Side-chain preferences of a nanobody against a bacterial phosphoesterase

The target is a bacterial phosphoesterase with the sequence: MKIAVLSDTHGNYPLAIKMLDRISDLDCIIHLGDVLHDADIIEQALCIPVIKLAGNCDSSPKVKREFLLNICGKSIFLSHGDLYRVKSGIGRIYEKAFSVSADIVLYGHTHVPAVQKKGEILLVNPGSLKEAEVPQSLAIIHLNDTEASAEIILVKDVDLSETLFA

The starting binder is a nanobody, numbered sequentially along its chain: QVQLVESGGGLVQAGGSLRLSCAASGYTFSILEMGWFRQAPGKEREGVAAMDTGNGKTLYADSVKGRFTISRDKGKNTVYLQMDSLKPEDTATYYCAALVLRRGGGFTTQWGQGTQVTVSS

Predicted complex (target, then binder):
């Protein structure tokens, strides 16, 4: 199973769509917030299921700030990360993930991509696709019955040469 | 559905300047790039300038580098082509174009109706 994870798009959904269109065989997309409007546009444009949650810049009472997802026998804790003060370290979000027996944590907010393992928990931050951010990135999660892995994809490393001039 | 409307064409003397505008309307969320093409009588349509709407990266034909500048407004629904140091060989119909994501993936190009630019010597 292949899942794209993005966060902190801040209105830059055109770049998100171009990046995602380059990824073959996506089963779903996870958008970790900031902002939900981008996640809605991405879902409509690509016709791929988008799992959405609200970030600190979102004000939608109907969309959760966090939740636990079960896929391929893995438990995945989703949060934008601001509620766990992830700019000050992963300790609080790790403790929450441990308390709910999560295998994977997906978080954002810092605009800094990261793949970390603490104990048996894989912690993944896709980074940001905000305009002018350095670096701009997303993550790919690979899941099967026995394994979970993550990779960071930097925008600068992807050939987006499919242009009007091509 | 995306519609493109160009404006700002006209007659100008060599060495002069002109600014073209292209306003996009309709389903503009599907626009991934915007740009300008031109076609002189008896010639093939050629790319002039393009801009990625996500990261703002620009691309220019060699024949216009340093003379033409593509830009956009804050809302990103309008692009401009500033044309400086115009030459008679820049005389053409200028078309706005948008690279648009199709439903189900892949891309297509949406075209405007064109605006005439005539550069006299």
């Amino acid at each position: 199973m292949k899942i794209a994870v993005l966060s902190d798009t801040h209105g830059n959904y055109p770049l998100a769509i171009k990046m995602l269109d380059r990824i073959s065989d996506l089963d779903c997309i996870i958008h970790l917030g900031d902002v939900l409007h981008d996640a809605d546009i991405i879902e409509q444009a690509l016709c791929i299921p988008v799992i959405k949650l609200a970030g600190n810049c979102d004000s939608s009472p109907k969309v959760k700030r966090e939740f636990l997802l079960n896929i391929c026998g893995k438990s995945i804790f989703l949060s934008h990360g601001d509620l766990y003060r992830v700019k000050s370290g992963i300790g609080r979000i790790y403790e929450k993930a441990f308390s709910v027996s999560a295998d994977i944590v997906l978080y954002g907010h810092t605009h800094v991509p990261a793949v970390q393992k603490k104990g048996e928990i894989l912690l993944v931050n896709p980074g940001s696709l905000k305009e002018a951010e350095v670096p701009q990135s997303l993550a790919i999660i690979h899941l099967n019955d026995t394994e979970a892995s993550a990779e960071i994809i930097l925008v600068k490393d992807v050939d987006l040469s499919e242009t009007l001039f091509a | 559905q995306v519609q493109l409307v160009e404006s700002g064409g006209g007659l100008v003397q060599a060495g002069g300047s002109l600014r073209l505008s292209c306003a996009a309307s309709g389903y503009t969320f599907s626009i991934l790039e915007m740009g300008w093409f031109r076609q002189a009588p008896g010639k093939e349509r050629e790319g002039v300038a393009a801009m990625d709407t996500g990261n703002g990266k620009t691309l220019y034909a060699d024949s216009v580098k340093g003379r033409f500048t593509i830009s956009r407004d804050k809302g990103k629904n309008t692009v401009y082509l500033q044309m400086d140091s115009l030459k008679p060989e820049d005389t053409a119909t200028y078309y706005c174009a948008a690279l648009v994501l199709r439903r189900g993936g892949g891309f297509t190009t949406q075209w405007g109706q064109g605006t005439q630019v005539t550069v006299s010597s």

All structures and outcomes described here are predicted rather than measured, and real binding may differ.

The first round changes binder phenylalanine 29, in CDR1, to glutamine, and the predicted change in binding is negligible. Phe29 rests against target Ile41, whereas the glutamine variant cannot be placed on the target with confidence, so its contacts offer no explanation. The starting design remains the reference, the best design so far and the one on which the next edit is made.

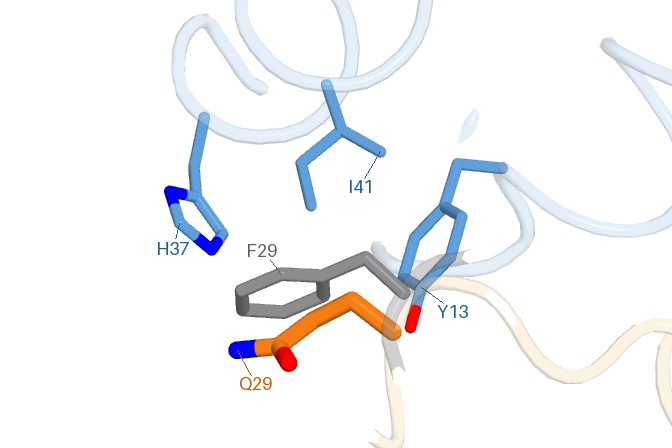
Binder phenylalanine 29 to glutamine, with the old side chain in gray, the new one in orange, and target Tyr13, His37 and Ile41 in blue. Each close-up shows one of several predicted models, with close polar atoms joined by dashes; the description keeps to bonds found in a majority of the models.

The second round changes alanine 98 to phenylalanine in the binder's CDR3, which the model suggests hinders recognition of the target. Ala98 only grazes target Leu164, and with phenylalanine no reliable complex emerges. There may be room here for a methyl group but not for an aromatic ring. Alanine is retained.

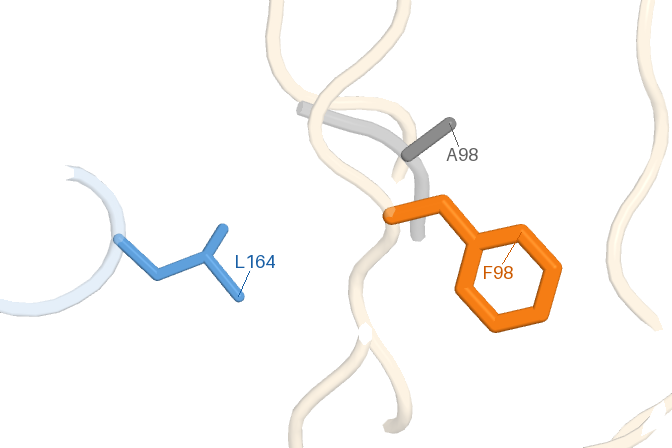
Binder alanine 98 to phenylalanine, with target Leu164.

In the third round, changing tyrosine 27 to aspartate in CDR1 is expected to leave binding largely intact. Tyr27 lies against target Gln44, while the shorter, charged aspartate finds no lasting partner, and binder Phe29 also loses its contact with target Ile41. These contacts appear to contribute little, and the reference is unchanged.

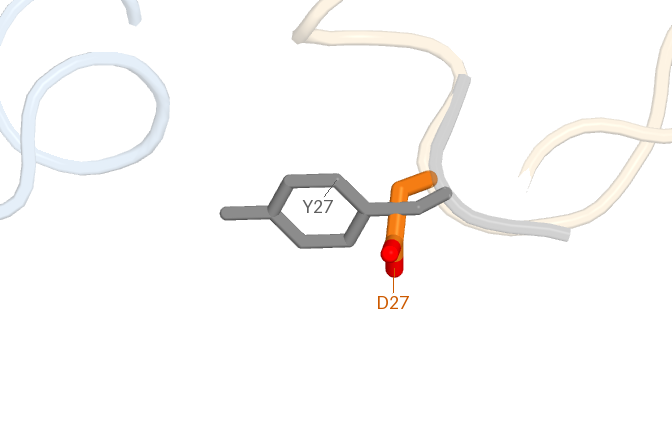
Binder tyrosine 27 to aspartate, with the old binder superposed on the new pose.

The fourth round changes threonine 53 to alanine in CDR2, and in this variant the modelled interaction is strengthened. Thr53 only brushes target Pro14, whereas Ala53 forms a hydrogen bond through its backbone to target Tyr13. Nearby, binder Asp52 comes to rest on target Pro14, and binder Asn55 gains hydrogen bonds to target Asn12 and Glu131. Removing a branched side chain plausibly lets the loop settle against the target, so that the benefit comes from the backbone and neighbouring residues. The Ala53 design becomes the reference.

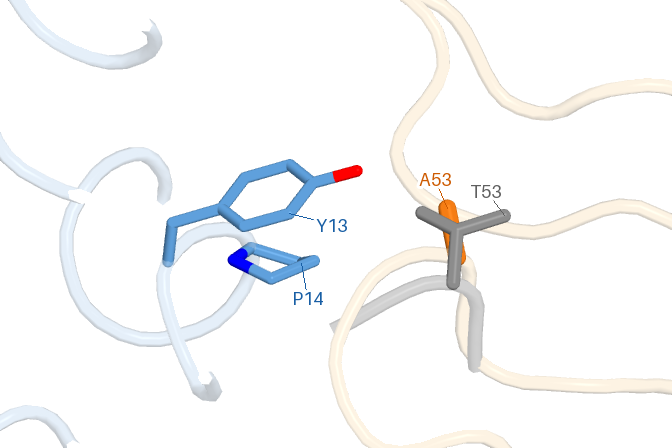
Binder threonine 53 to alanine, with target Tyr13 and Pro14 and the old binder superposed on the new pose.

The fifth round changes leucine 101 to proline in CDR3, and predicted affinity stays about level with the reference. Leu101 contacts target Ile17, Asp21, Ala45 and Leu46, while proline only skims Ile17 and Ala45. The contacts just gained by binder Asp52 and Asn55 disappear, but Asp52 forms a salt bridge with target Lys18, and binder Tyr27 a hydrogen bond with target Gln44. The gains may offset the losses, and the edit is not carried forward.

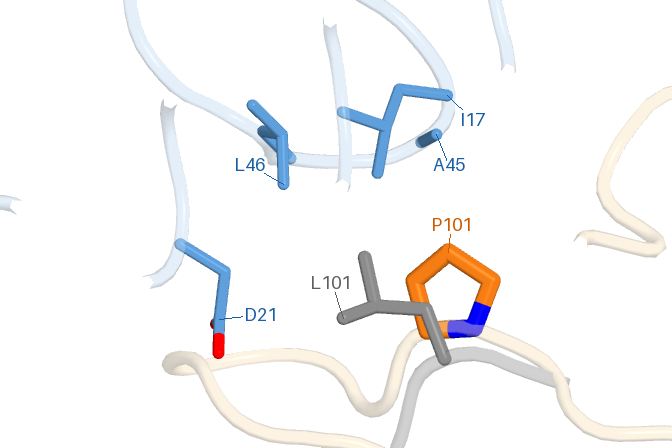
Binder leucine 101 to proline, with target Ile17, Asp21, Ala45 and Leu46.

The sixth round changes glycine 35 to arginine in CDR1, giving what is predicted to be a much worse binder. Gly35 lies just within reach of target Leu164, and the arginine variant has no dependable placement. A long, charged side chain probably cannot be accommodated so close to this hydrophobic target residue. Glycine stays.

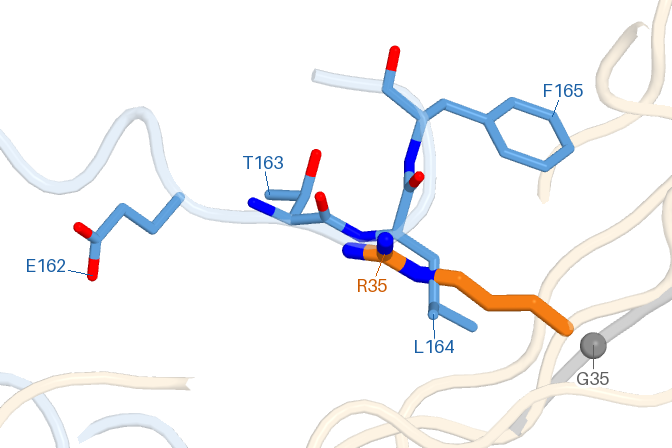
Binder glycine 35 to arginine, with target Glu162, Thr163, Leu164 and Phe165 and the variant superposed on the earlier design's pose.

The seventh round changes glutamate 33 to threonine, also in CDR1, and the computed change in binding is a large decrease. Glu33 forms a salt bridge with target Lys18, lies against target Thr163 and Leu164, and hydrogen bonds to the Leu164 backbone. With threonine, the arrangement of the complex becomes uncertain. Threonine presumably lacks both the charge and the reach to join the target's helical lysine to the loop near its C-terminus. Glutamate is kept.

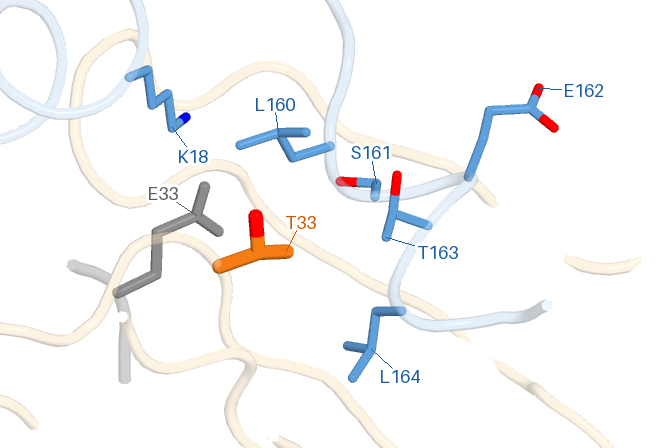
Binder glutamate 33 to threonine, with target Lys18 and the stretch from Leu160 to Leu164.

The eighth round changes leucine 99 to phenylalanine in CDR3, which the model suggests greatly enhances recognition of the target. Leu99 contacts target Thr163 and Leu164, and Phe99 keeps both while extending to target Lys18 and Glu162. The broad ring seems to fill space that leucine leaves open, probably against the hydrocarbon portions of these charged side chains. Unlike the adjacent position 98, this site appears to have room for it. Phe99 joins Ala53 in the reference.

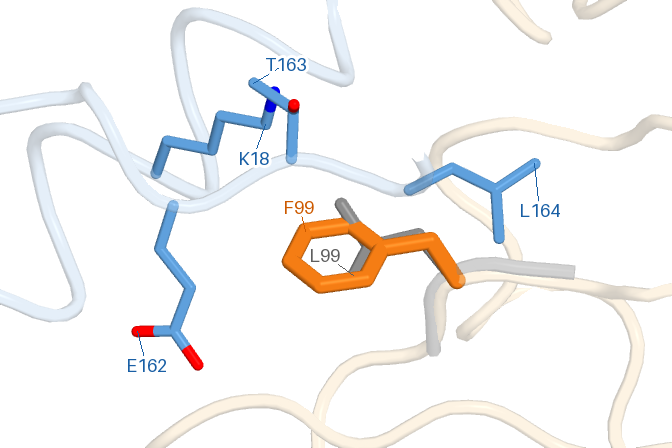
Binder leucine 99 to phenylalanine, with target Lys18, Glu162, Thr163 and Leu164.

In the ninth round, changing phenylalanine 29 to serine in CDR1 is expected to leave binding much as it is. Phe29 now lies against target Ile41 and Gln44. Serine gives up Ile41 but stays against Gln44 and hydrogen bonds to it, while binder Tyr27 gains packing with Gln44 and a hydrogen bond to the backbone of target Ala45. As with glutamine earlier, the ring appears dispensable. The reference stands.

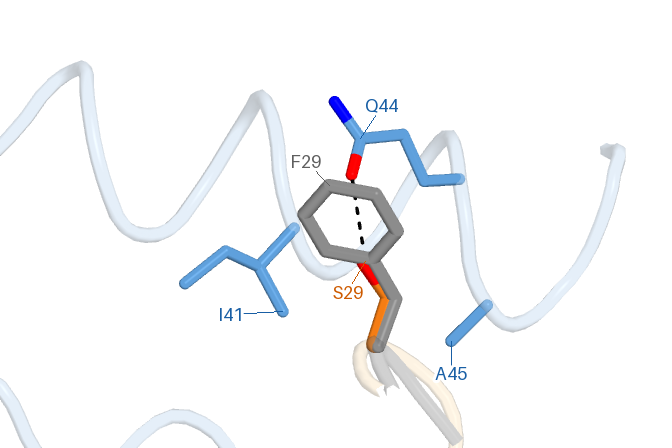
Binder phenylalanine 29 to serine, with target Ile41, Gln44 and Ala45.

The tenth round changes serine 30 to leucine in CDR1, and in this variant the modelled interaction is weakened. Ser30 has no persistent contact with the target. Leucine reaches target Ala45, as does binder Phe29, but binder Tyr27 loses its hydrogen bond to the backbone of target Gln44. The added bulk may shift the loop unfavourably, although the contacts alone do not establish the cause. Serine is retained.

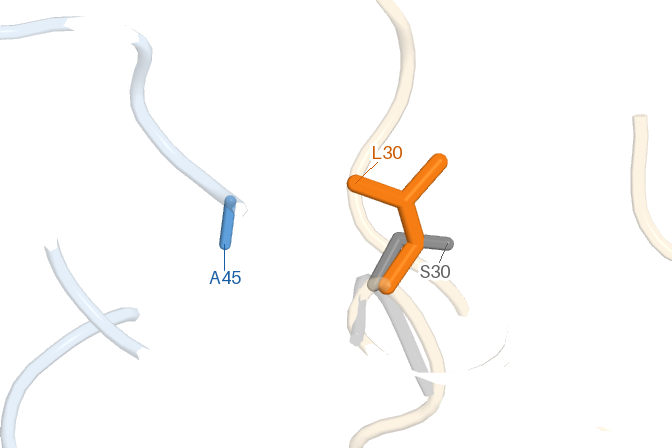
Binder serine 30 to leucine, with target Ala45.

The eleventh round changes glycine 105 to histidine in CDR3, and predicted affinity falls relative to the reference. Gly105 lightly touches target Asp21, whereas histidine holds no stable contact. Binder Arg103 gains a contact with target Cys47, but binder Leu101 comes away from target Ile17, Asp21 and Ala45. Since proline at 101 sheds similar packing without a net penalty, the cost may lie in a wider reshaping of a loop that needs glycine's flexibility. The edit is set aside.

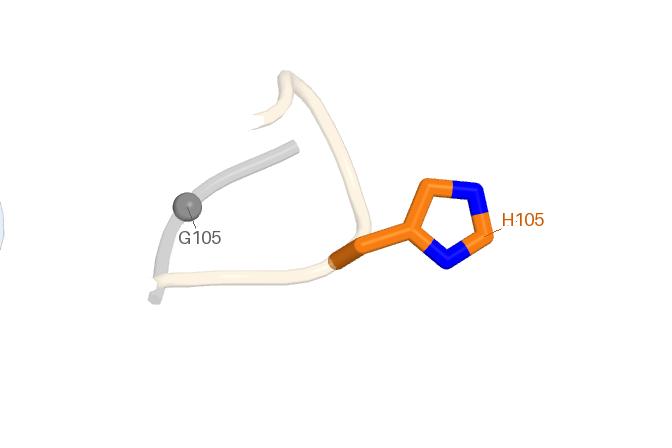
Binder glycine 105 to histidine, with the old binder superposed on the new pose.

The twelfth round changes tyrosine 27 to arginine in CDR1, which the prediction marks as probably neutral. The hydrogen bond from Tyr27 to the backbone of target Gln44 gives way to glancing contacts with target Gln44 and Ala45, and binder Phe29 picks up Ala45. Position 27 thus tolerates either charge, as might be expected at the rim of an interface. The reference keeps tyrosine.

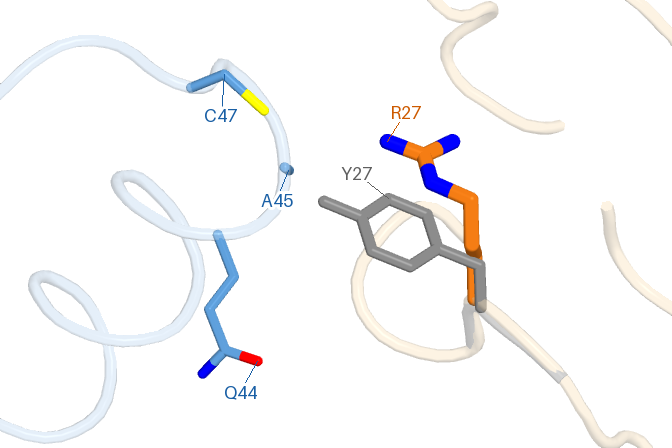
Binder tyrosine 27 to arginine, with target Gln44, Ala45 and Cys47.

The thirteenth round changes glycine 35 to aspartate in CDR1, and the predicted change in binding is a steep decrease. Where glycine sits lightly against target Leu164, aspartate yields no trustworthy complex. Because a short acid fares as poorly as a long base, lack of space is a likelier cause than the sign of the charge. Glycine again stays.

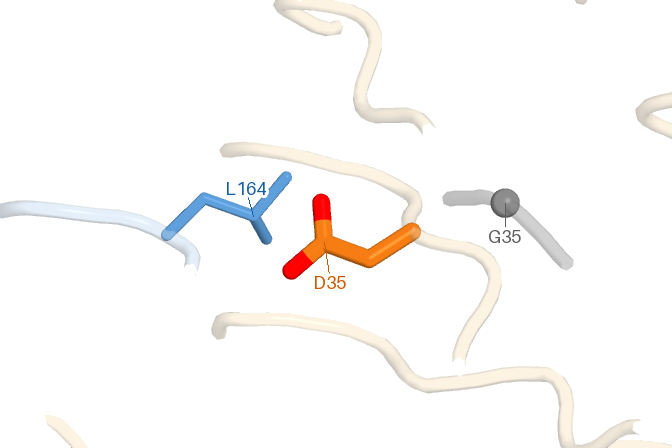
Binder glycine 35 to aspartate, with target Leu164.

The fourteenth round changes aspartate 52 to asparagine in CDR2, and the model suggests that this enhances recognition. Asn52 keeps aspartate's packing against target Pro14 and adds a hydrogen bond to target Asn12. Binder Asn55 exchanges its own bond to Asn12 for one between its backbone and that of target Gly11. An amide is about the size of a carboxylate but can donate hydrogen bonds as well as accept them, which may better suit this uncharged, polar stretch of the target. Asn52 is carried forward with Ala53 and Phe99.

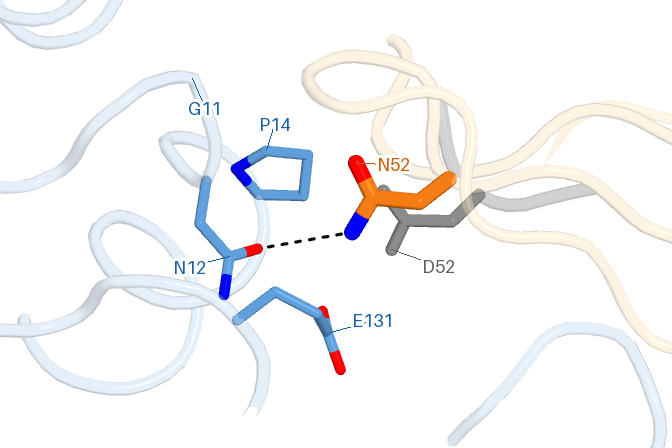
Binder aspartate 52 to asparagine, with target Gly11, Asn12, Pro14 and Glu131.

In the fifteenth round, changing leucine 101 to arginine in CDR3 is expected to leave binding about the same. Arginine preserves leucine's packing against target Ile17 and Leu46, and replaces the packing at target Asp21 and Ala45 with a salt bridge to the former and a hydrogen bond to the backbone of the latter. The new polar bonds may only repay the cost of drawing a charged group out of water. Leucine remains in the reference.

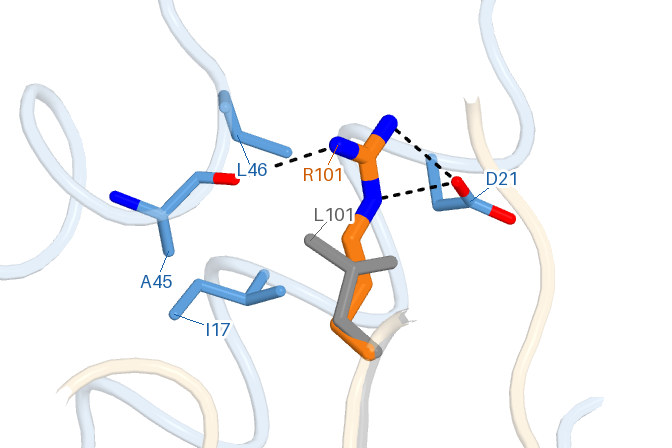
Binder leucine 101 to arginine, with target Ile17, Asp21, Ala45 and Leu46.

The sixteenth round changes glycine 35 to isoleucine in CDR1, and in this variant the modelled interaction is severely weakened. Isoleucine adds only a faint contact with target Phe165 to the one glycine has with Leu164. Meanwhile binder Glu33 loses its hydrogen bond to the Leu164 backbone, and binder Phe29 and Leu101 part from target Ile41 and Asp21, respectively. A hydrophobic side chain thus also seems to act as a wedge, supporting a steric explanation for all three replacements. The edit is discarded.

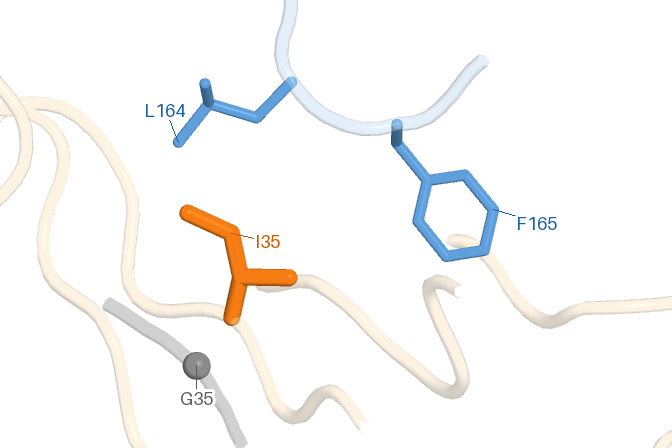
Binder glycine 35 to isoleucine, with target Leu164 and Phe165.

The seventeenth round changes leucine 32 to valine in CDR1, and computed affinity falls relative to the reference. Both residues contact target Pro14, Ile17 and Lys18, and binder Phe107 even gains a contact with Ile17, so the contacts do not explain the loss. The shorter valine may simply fit this helical surface less snugly. Leucine is kept.

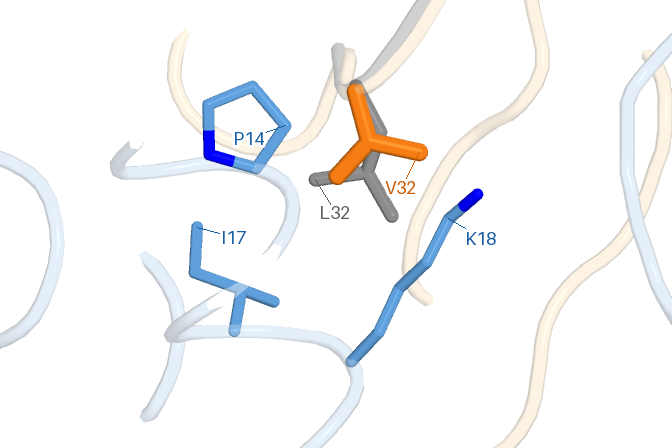
Binder leucine 32 to valine, with target Pro14, Ile17 and Lys18.

The best design overall carries Asn52, Ala53 and Phe99, has a confidently modelled interface, and is predicted to bind far better than the starting nanobody: QVQLVESGGGLVQAGGSLRLSCAASGYTFSILEMGWFRQAPGKEREGVAAMNAGNGKTLYADSVKGRFTISRDKGKNTVYLQMDSLKPEDTATYYCAAFVLRRGGGFTTQWGQGTQVTVSS

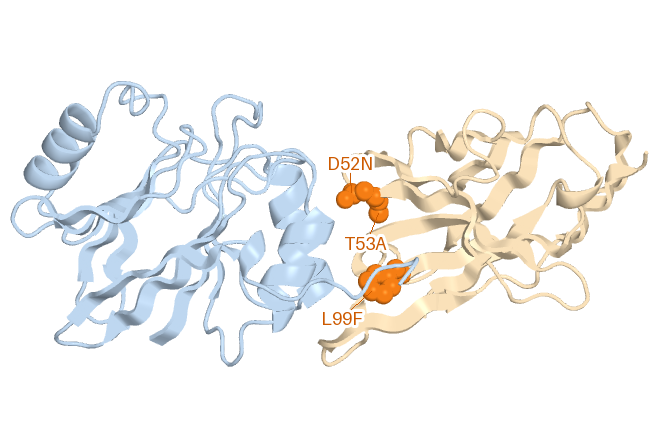
The whole final complex, with the target in pale blue, the binder in pale orange, and the side chains that differ from the start as orange spheres.

Taken together, the predictions favour a binder that grips target Lys18 along with the segment from Glu162 to Phe165. This calls for a long acidic side chain at binder position 33 and an aromatic ring at 99, with leucine preferred to valine at 32 against the helix bearing Lys18. Binder Phe37, Ala50, Leu59 and Phe107 also line this region, although no edit tests them. In CDR2, the predictions favour a neutral amide at 52 and a small residue at 53, which support hydrogen bonding to target Gly11, Asn12 and Tyr13, while binder Asn55 and Lys57 engage target Glu131.

Binder positions 27, 29 and 101 accept quite different side chains with little predicted gain or loss. The models argue most strongly against replacing the binder's Gly35 or giving up the reach and charge of Glu33, and also against bulky replacements for Ser30, Ala98 and Gly105. Against this target, a small residue with little contact is not necessarily an opening for a larger one, and the only enlargement predicted to help is at position 99, where the side chain already lies against the target.